# Interface mutations in a minibinder against a ribonuclease P protein

The binder covered a strand surface and its flanking helices and loops on the ribonuclease P protein component from the Parcubacteria group. This surface combined aromatic and aliphatic side chains with polar and charged ones. All structures and binding effects described here were predicted by computation, not measured.

Target sequence: MLNAINRLTKKRDIQAVFKKGRWQDAPFLTIKFLLSQGHASRFCFSISNKVSKLAIKRNLIKRRLRHAIRELLPQIKIGYDVVAIVKPEIIKASYQEIEQALEQALRQAGLLSC

Starting binder, 70 residues: SRKELEKFVKEALERGEVERFKAIPGKFKSSNEEFLLYKLSKAMRAGFSKKQIDKLIKDLLDMMEELENQ

Helices 2 and 3 of the starting binder lay against target Phe18 and Trp23, and the loop before helix 2 ran alongside the strand carrying that tryptophan. Each variant was made from, and compared with, the best binder up to that point, called the working design.

(1) Per the model, p.Phe35Ile probably impaired recognition of the target severely. In helix 2, binder Phe35 had rested against target Trp23 and Thr30, whereas the variant could not be placed reliably. A short, branched side chain may have been unable to replace the broad aromatic ring. The mutation was discarded.

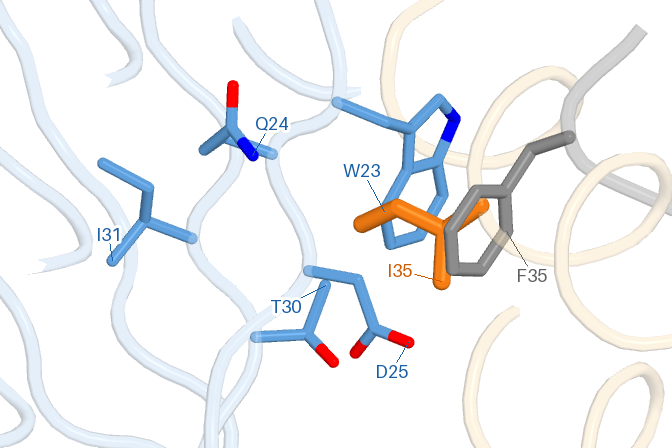
Binder p.Phe35Ile, with the old side chain in gray, the new one in orange and target residues, including Trp23, Asp25 and Thr30, in blue. The close-ups each come from a single predicted structure, whose polar contacts are dashed; the text counts only contacts that most of the models share.

(2) The pair p.Glu66Asp + p.Glu68Gln appeared to impair predicted binding and was dropped. In helix 3, binder Gln68 preserved the backbone hydrogen bond to target Gln15 and the contact with target Phe18. Binder Asp66, however, lost the hydrogen bond to target Ser48. Its shorter reach was a plausible cause, although the mutations were not separated.

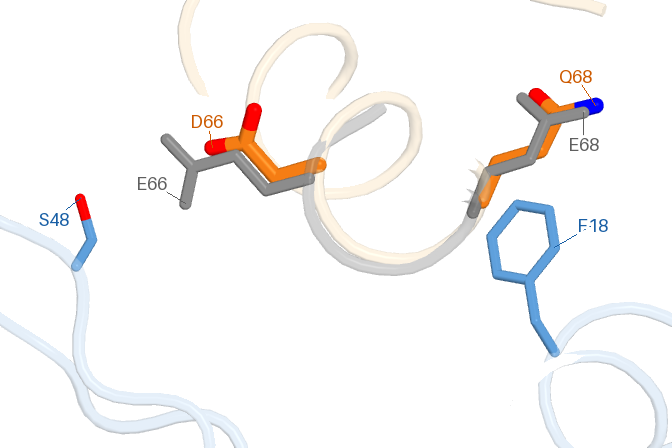
Binder p.Glu66Asp + p.Glu68Gln with target Phe18 and Ser48.

(3) As for p.Asn32Ile + p.Met64Ile, the binder ended up binding far worse in the model. Binder Asn32, in helix 2, had touched target Phe18 and hydrogen-bonded to target Trp23 and Lys32. Binder Met64, in helix 3, had lain against both aromatic residues. No dependable complex emerged, perhaps because isoleucine offered neither asparagine's amide nor methionine's flexibility. Neither mutation was kept.

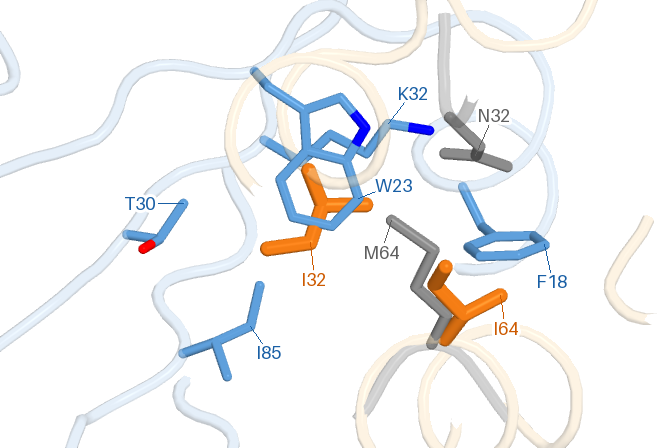
Binder p.Asn32Ile + p.Met64Ile near target Phe18, Trp23 and Lys32.

(4) The mutation p.Ser31Met probably caused a large loss of predicted binding and was rejected. Binder Ser31, in the loop, had only grazed target Trp23, yet the variant's placement became uncertain. That marginal contact did not explain the loss, though the loop may have lacked room for a longer side chain.

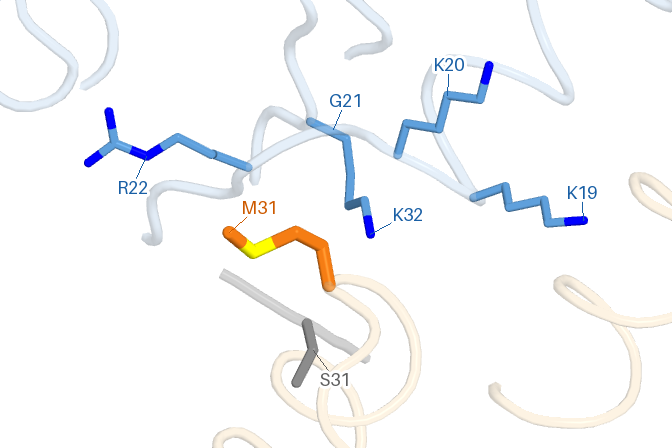
Binder p.Ser31Met near target Lys20, Gly21 and Arg22.

(5) Next to the working design, the p.Asn32Gln variant was predicted to bind far worse and was set aside. Glutamine retained the amide but extended it by a methylene group, and no reliable binding mode was found. The hydrogen bonds to target Trp23 and Lys32 therefore seemed to depend on side-chain length as well as chemistry.

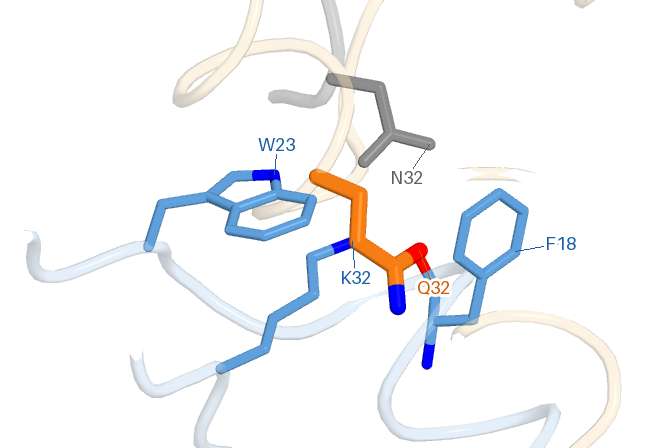
Binder p.Asn32Gln with target Phe18, Trp23 and Lys32.

(6) According to the model, p.Asn32Glu probably weakened recognition greatly. A carboxylate could in principle have paired with target Lys32, but the variant had no well-defined position on the target. Glutamate shares glutamine's extra length and lacks a side-chain hydrogen-bond donor, so it may have fitted poorly beside target Phe18 and Trp23. Binder Asn32 stayed.

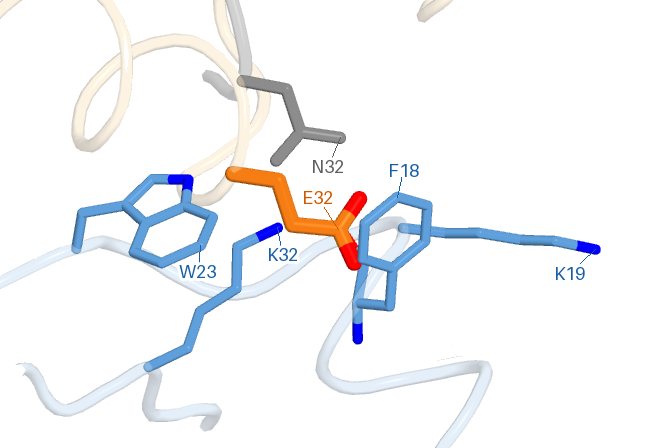
Binder p.Asn32Glu with target Phe18, Lys19, Trp23 and Lys32.

(7) In the prediction, p.Phe35Met appeared to impair binding sharply, and it was not kept. Methionine still met target Trp23 but no longer Thr30. Binder Tyr38 gained contact with target Trp23 and Asp25, and binder Lys39 hydrogen-bonded to target Thr30. However, binder Asn32, Met63 and Met64 all lost interactions with target Trp23, suggesting that the phenylalanine ring had helped organize the interface around it.

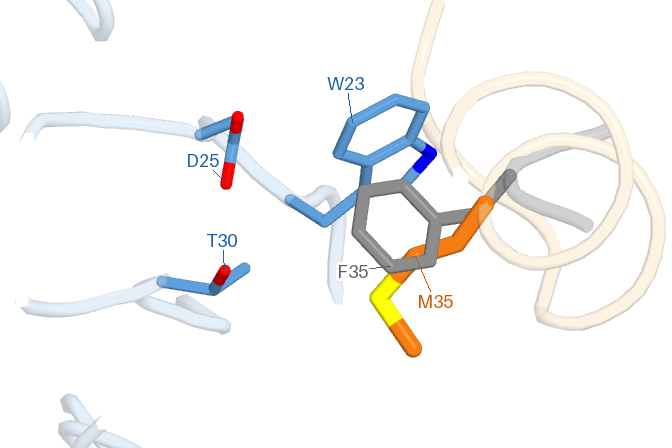
Binder p.Phe35Met with target Trp23, Asp25 and Thr30.

(8) With p.Gly26Asp + p.Phe28Thr, the binder ended up with better predicted binding, and this variant became the working design. Binder Gly26 had made no stable contact and Phe28 had only brushed target Arg22; neither new loop residue engaged the target consistently. Elsewhere, binder Phe35 gained contact with target Asp25. Contacts at the mutated sites did not explain the gain, which may have reflected a change in loop shape.

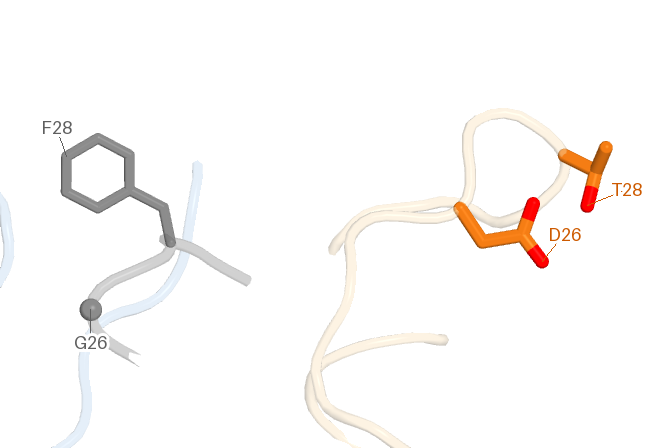
Binder p.Gly26Asp + p.Phe28Thr, with no target residue near enough to be drawn.

(9) The pair p.Glu14Lys + p.Ser30Glu probably made little difference to computed binding and was not adopted. Binder position 14, in helix 1, had no lasting target contact before or after. In the loop, binder Glu30 replaced an unengaged serine, lay against target Arg22 and formed a salt bridge with it, while binder Tyr38 met target Asp25. Either these contacts added little or the helix 1 mutation offset them.

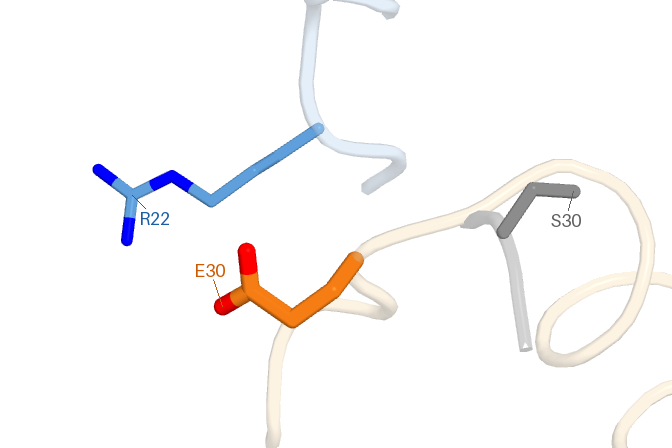
Binder p.Ser30Glu with target Arg22.

(10) Compared with the working design, the p.Phe35Val variant bound far worse in the model and was discarded. The ring had spanned target Trp23, Asp25 and Thr30, and valine yielded no trustworthy complex. As with isoleucine and methionine, hydrophobic character alone seemed insufficient here.

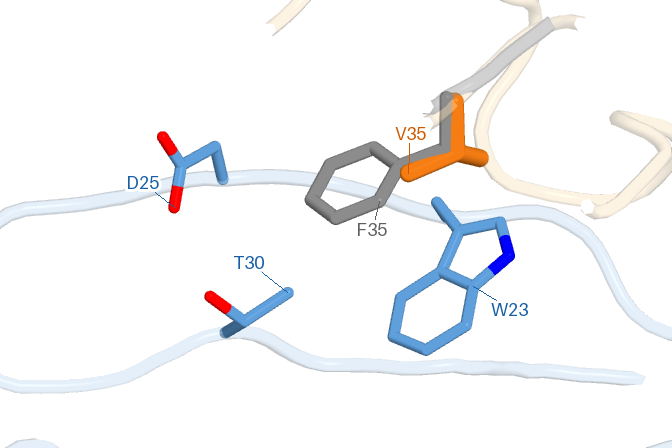
Binder p.Phe35Val with target Trp23, Asp25 and Thr30.

(11) Per the model, p.Ser31Asp + p.Phe35Leu probably impaired recognition heavily, and neither mutation was retained. In the working design, binder Ser31 hydrogen-bonded to the backbone of target Gly21, and binder Phe35 covered target Trp23, Asp25 and Thr30. The variant could not be positioned with confidence. Both sites had been sensitive to single mutations, so either could have been responsible.

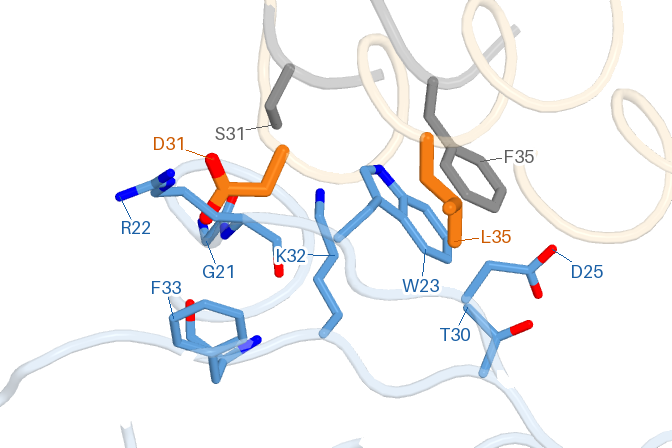
Binder p.Ser31Asp + p.Phe35Leu near target Gly21, Trp23, Asp25 and Thr30.

(12) The pair p.Met64Tyr + p.Leu67Ile appeared to reduce modelled binding greatly and was rejected. Along helix 3, binder Met64 had contacted target Phe18 and Trp23, and binder Leu67 had fitted against target Phe18, Val83 and Ile85. The variant's bound arrangement was unresolved. A rigid phenol ring, branching closer to the backbone, or both may have disturbed this hydrophobic fit.

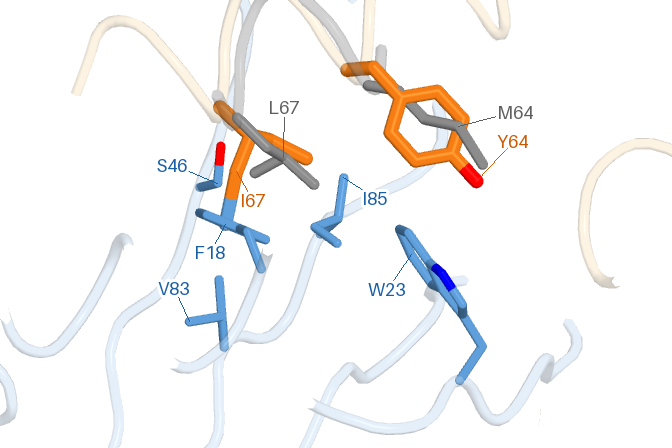
Binder p.Met64Tyr + p.Leu67Ile near target Phe18, Trp23, Val83 and Ile85.

(13) As for p.Lys29Tyr + p.Glu66Arg, the binder ended up binding better in the prediction, and both mutations were carried forward. Binder Tyr29 restored a backbone-to-backbone hydrogen bond with target Trp23, which binder Lys29 had made initially but since lost. Binder Arg66 stayed against target Ser48 but hydrogen-bonded to target Ser46 instead. Binder Thr28 also gained contact with target Arg22 and a hydrogen bond to target Gln24, and binder Tyr38 met target Asp25. Better loop seating and arginine's reach may each have contributed.

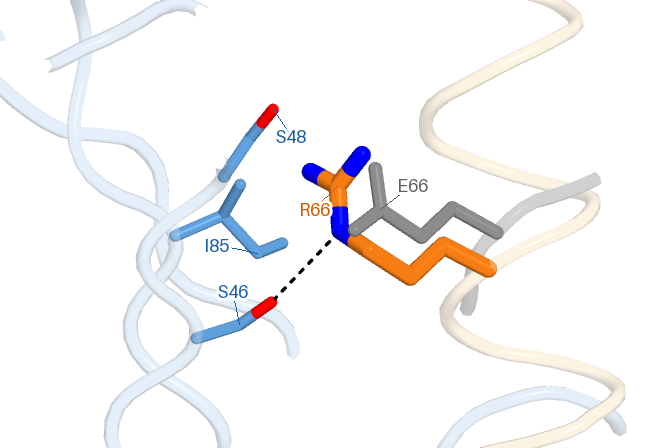
Binder p.Glu66Arg with target Ser46, Ser48 and Ile85.

(14) On its own, p.Ser30Glu probably improved predicted binding, and it entered the working design. Serine had only skimmed target Gly21 and Arg22, whereas the longer glutamate lay against that arginine, without the salt bridge of variant 9. The different outcome could have reflected the altered working design or the absence of p.Glu14Lys.

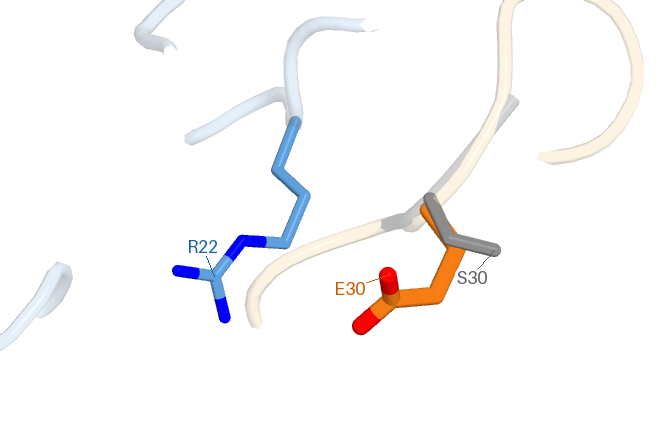
Binder p.Ser30Glu beside target Arg22.

(15) Relative to the working design, the p.Asn32Ala + p.Glu68Tyr variant was computed to bind far worse and was dropped. Binder Asn32 had hydrogen-bonded to target Trp23, Lys32 and the Phe18 backbone. Binder Glu68 had touched target Phe18 and made a backbone hydrogen bond to target Gln15. No credible placement remained. Loss of the amide was a likely cause, though the bulky tyrosine could also have interfered.

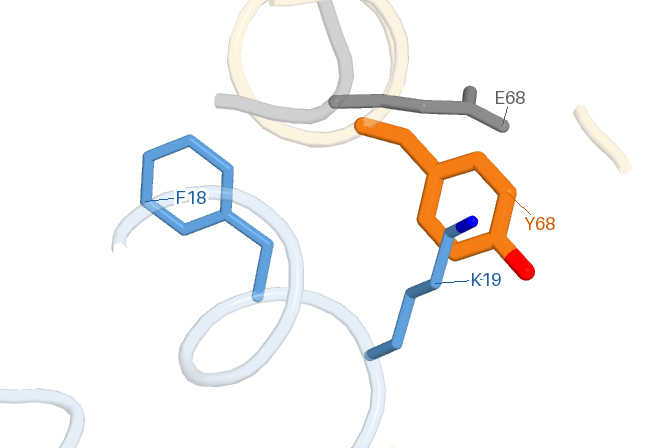
Binder p.Glu68Tyr with target Phe18 and Lys19.

(16) The model indicated that p.Asp26Ser + p.Glu30Met probably impaired recognition severely, and the pair was not kept. Binder Asp26 had by then acquired a backbone hydrogen bond to target Gln24 and a hydrogen bond to target Gln108; serine held neither. Binder Met30 gave up glutamate's contact with target Arg22 and took over the backbone bond to target Trp23 from binder Tyr29. That tyrosine replaced binder Thr28 against target Arg22 and Phe33, suggesting that the loop had slipped by one residue.

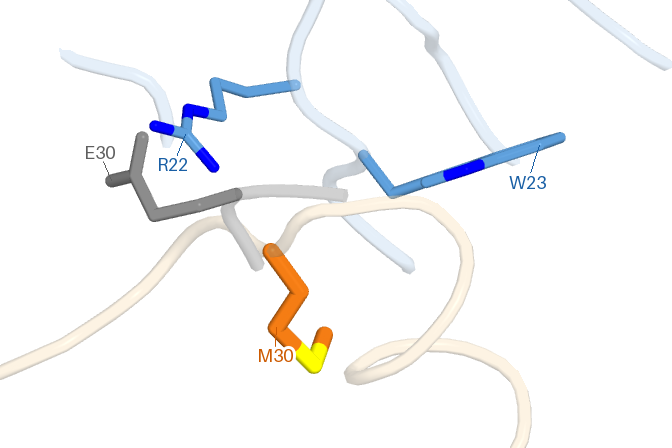
Binder p.Glu30Met with target Arg22 and Trp23.

(17) The mutation p.Lys27Leu appeared to weaken predicted binding greatly and was discarded. At this loop position, lysine and leucine alike made only glancing contact with target Trp23 and Gln24, so the contacts did not account for the result.

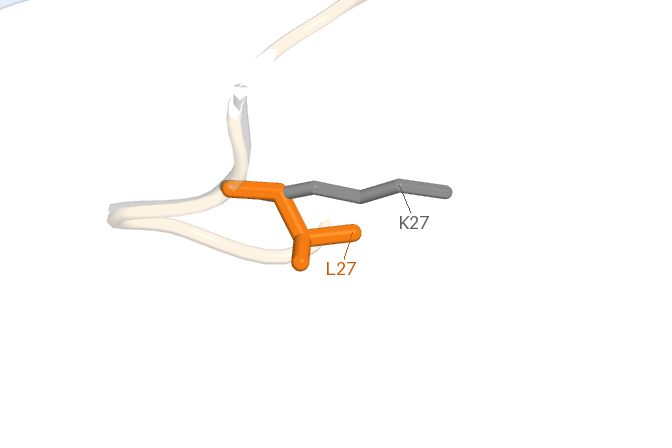
Binder p.Lys27Leu, with no target residue near enough to be drawn.

The best design was variant 14, carrying p.Gly26Asp + p.Phe28Thr + p.Lys29Tyr + p.Ser30Glu + p.Glu66Arg. It was predicted to bind far better than the starting binder, with a confidently modelled interface.

Final binder: SRKELEKFVKEALERGEVERFKAIPDKTYESNEEFLLYKLSKAMRAGFSKKQIDKLIKDLLDMMERLENQ

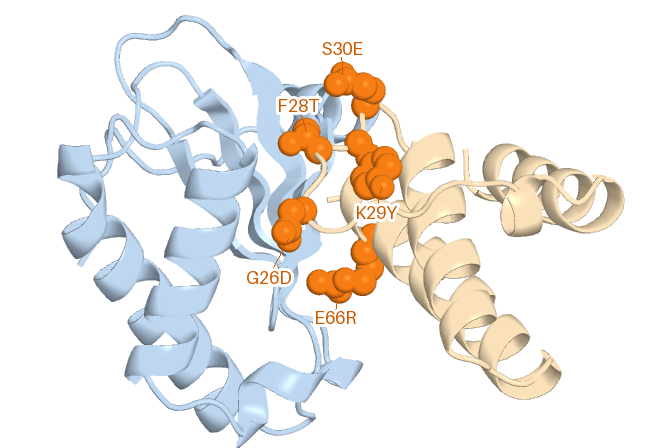
The whole final complex, with the target in pale blue, the binder in pale orange and side chains that differ from the start as orange spheres.

Overall, the predictions favored a closely fitted core around target Phe18 and Trp23. On the binder, this meant an aromatic ring at position 35, the short amide of Asn32, and hydrophobic Met63, Met64 and Leu67, although position 63 was never varied and the other two were changed only in pairs. Salt bridges from binder Lys39 to target Asp25, and from binder Asp59 and Asp62 to target Lys50, were present but untested.

The predicted gains arose outside that core. They favored a binder loop aligned with target Arg22 to Gln24, with acidic residues at 26 and 30, threonine at 28 and a backbone hydrogen bond from Tyr29, together with a long donor at 66 reaching target Ser46. Of these, only binder Glu30 was shown to help as a single mutation. The predictions argued against aliphatic replacements for binder Phe35, longer or nonpolar replacements for Asn32, larger residues at 31, leucine at 27 and changes that shifted the loop along the target strand.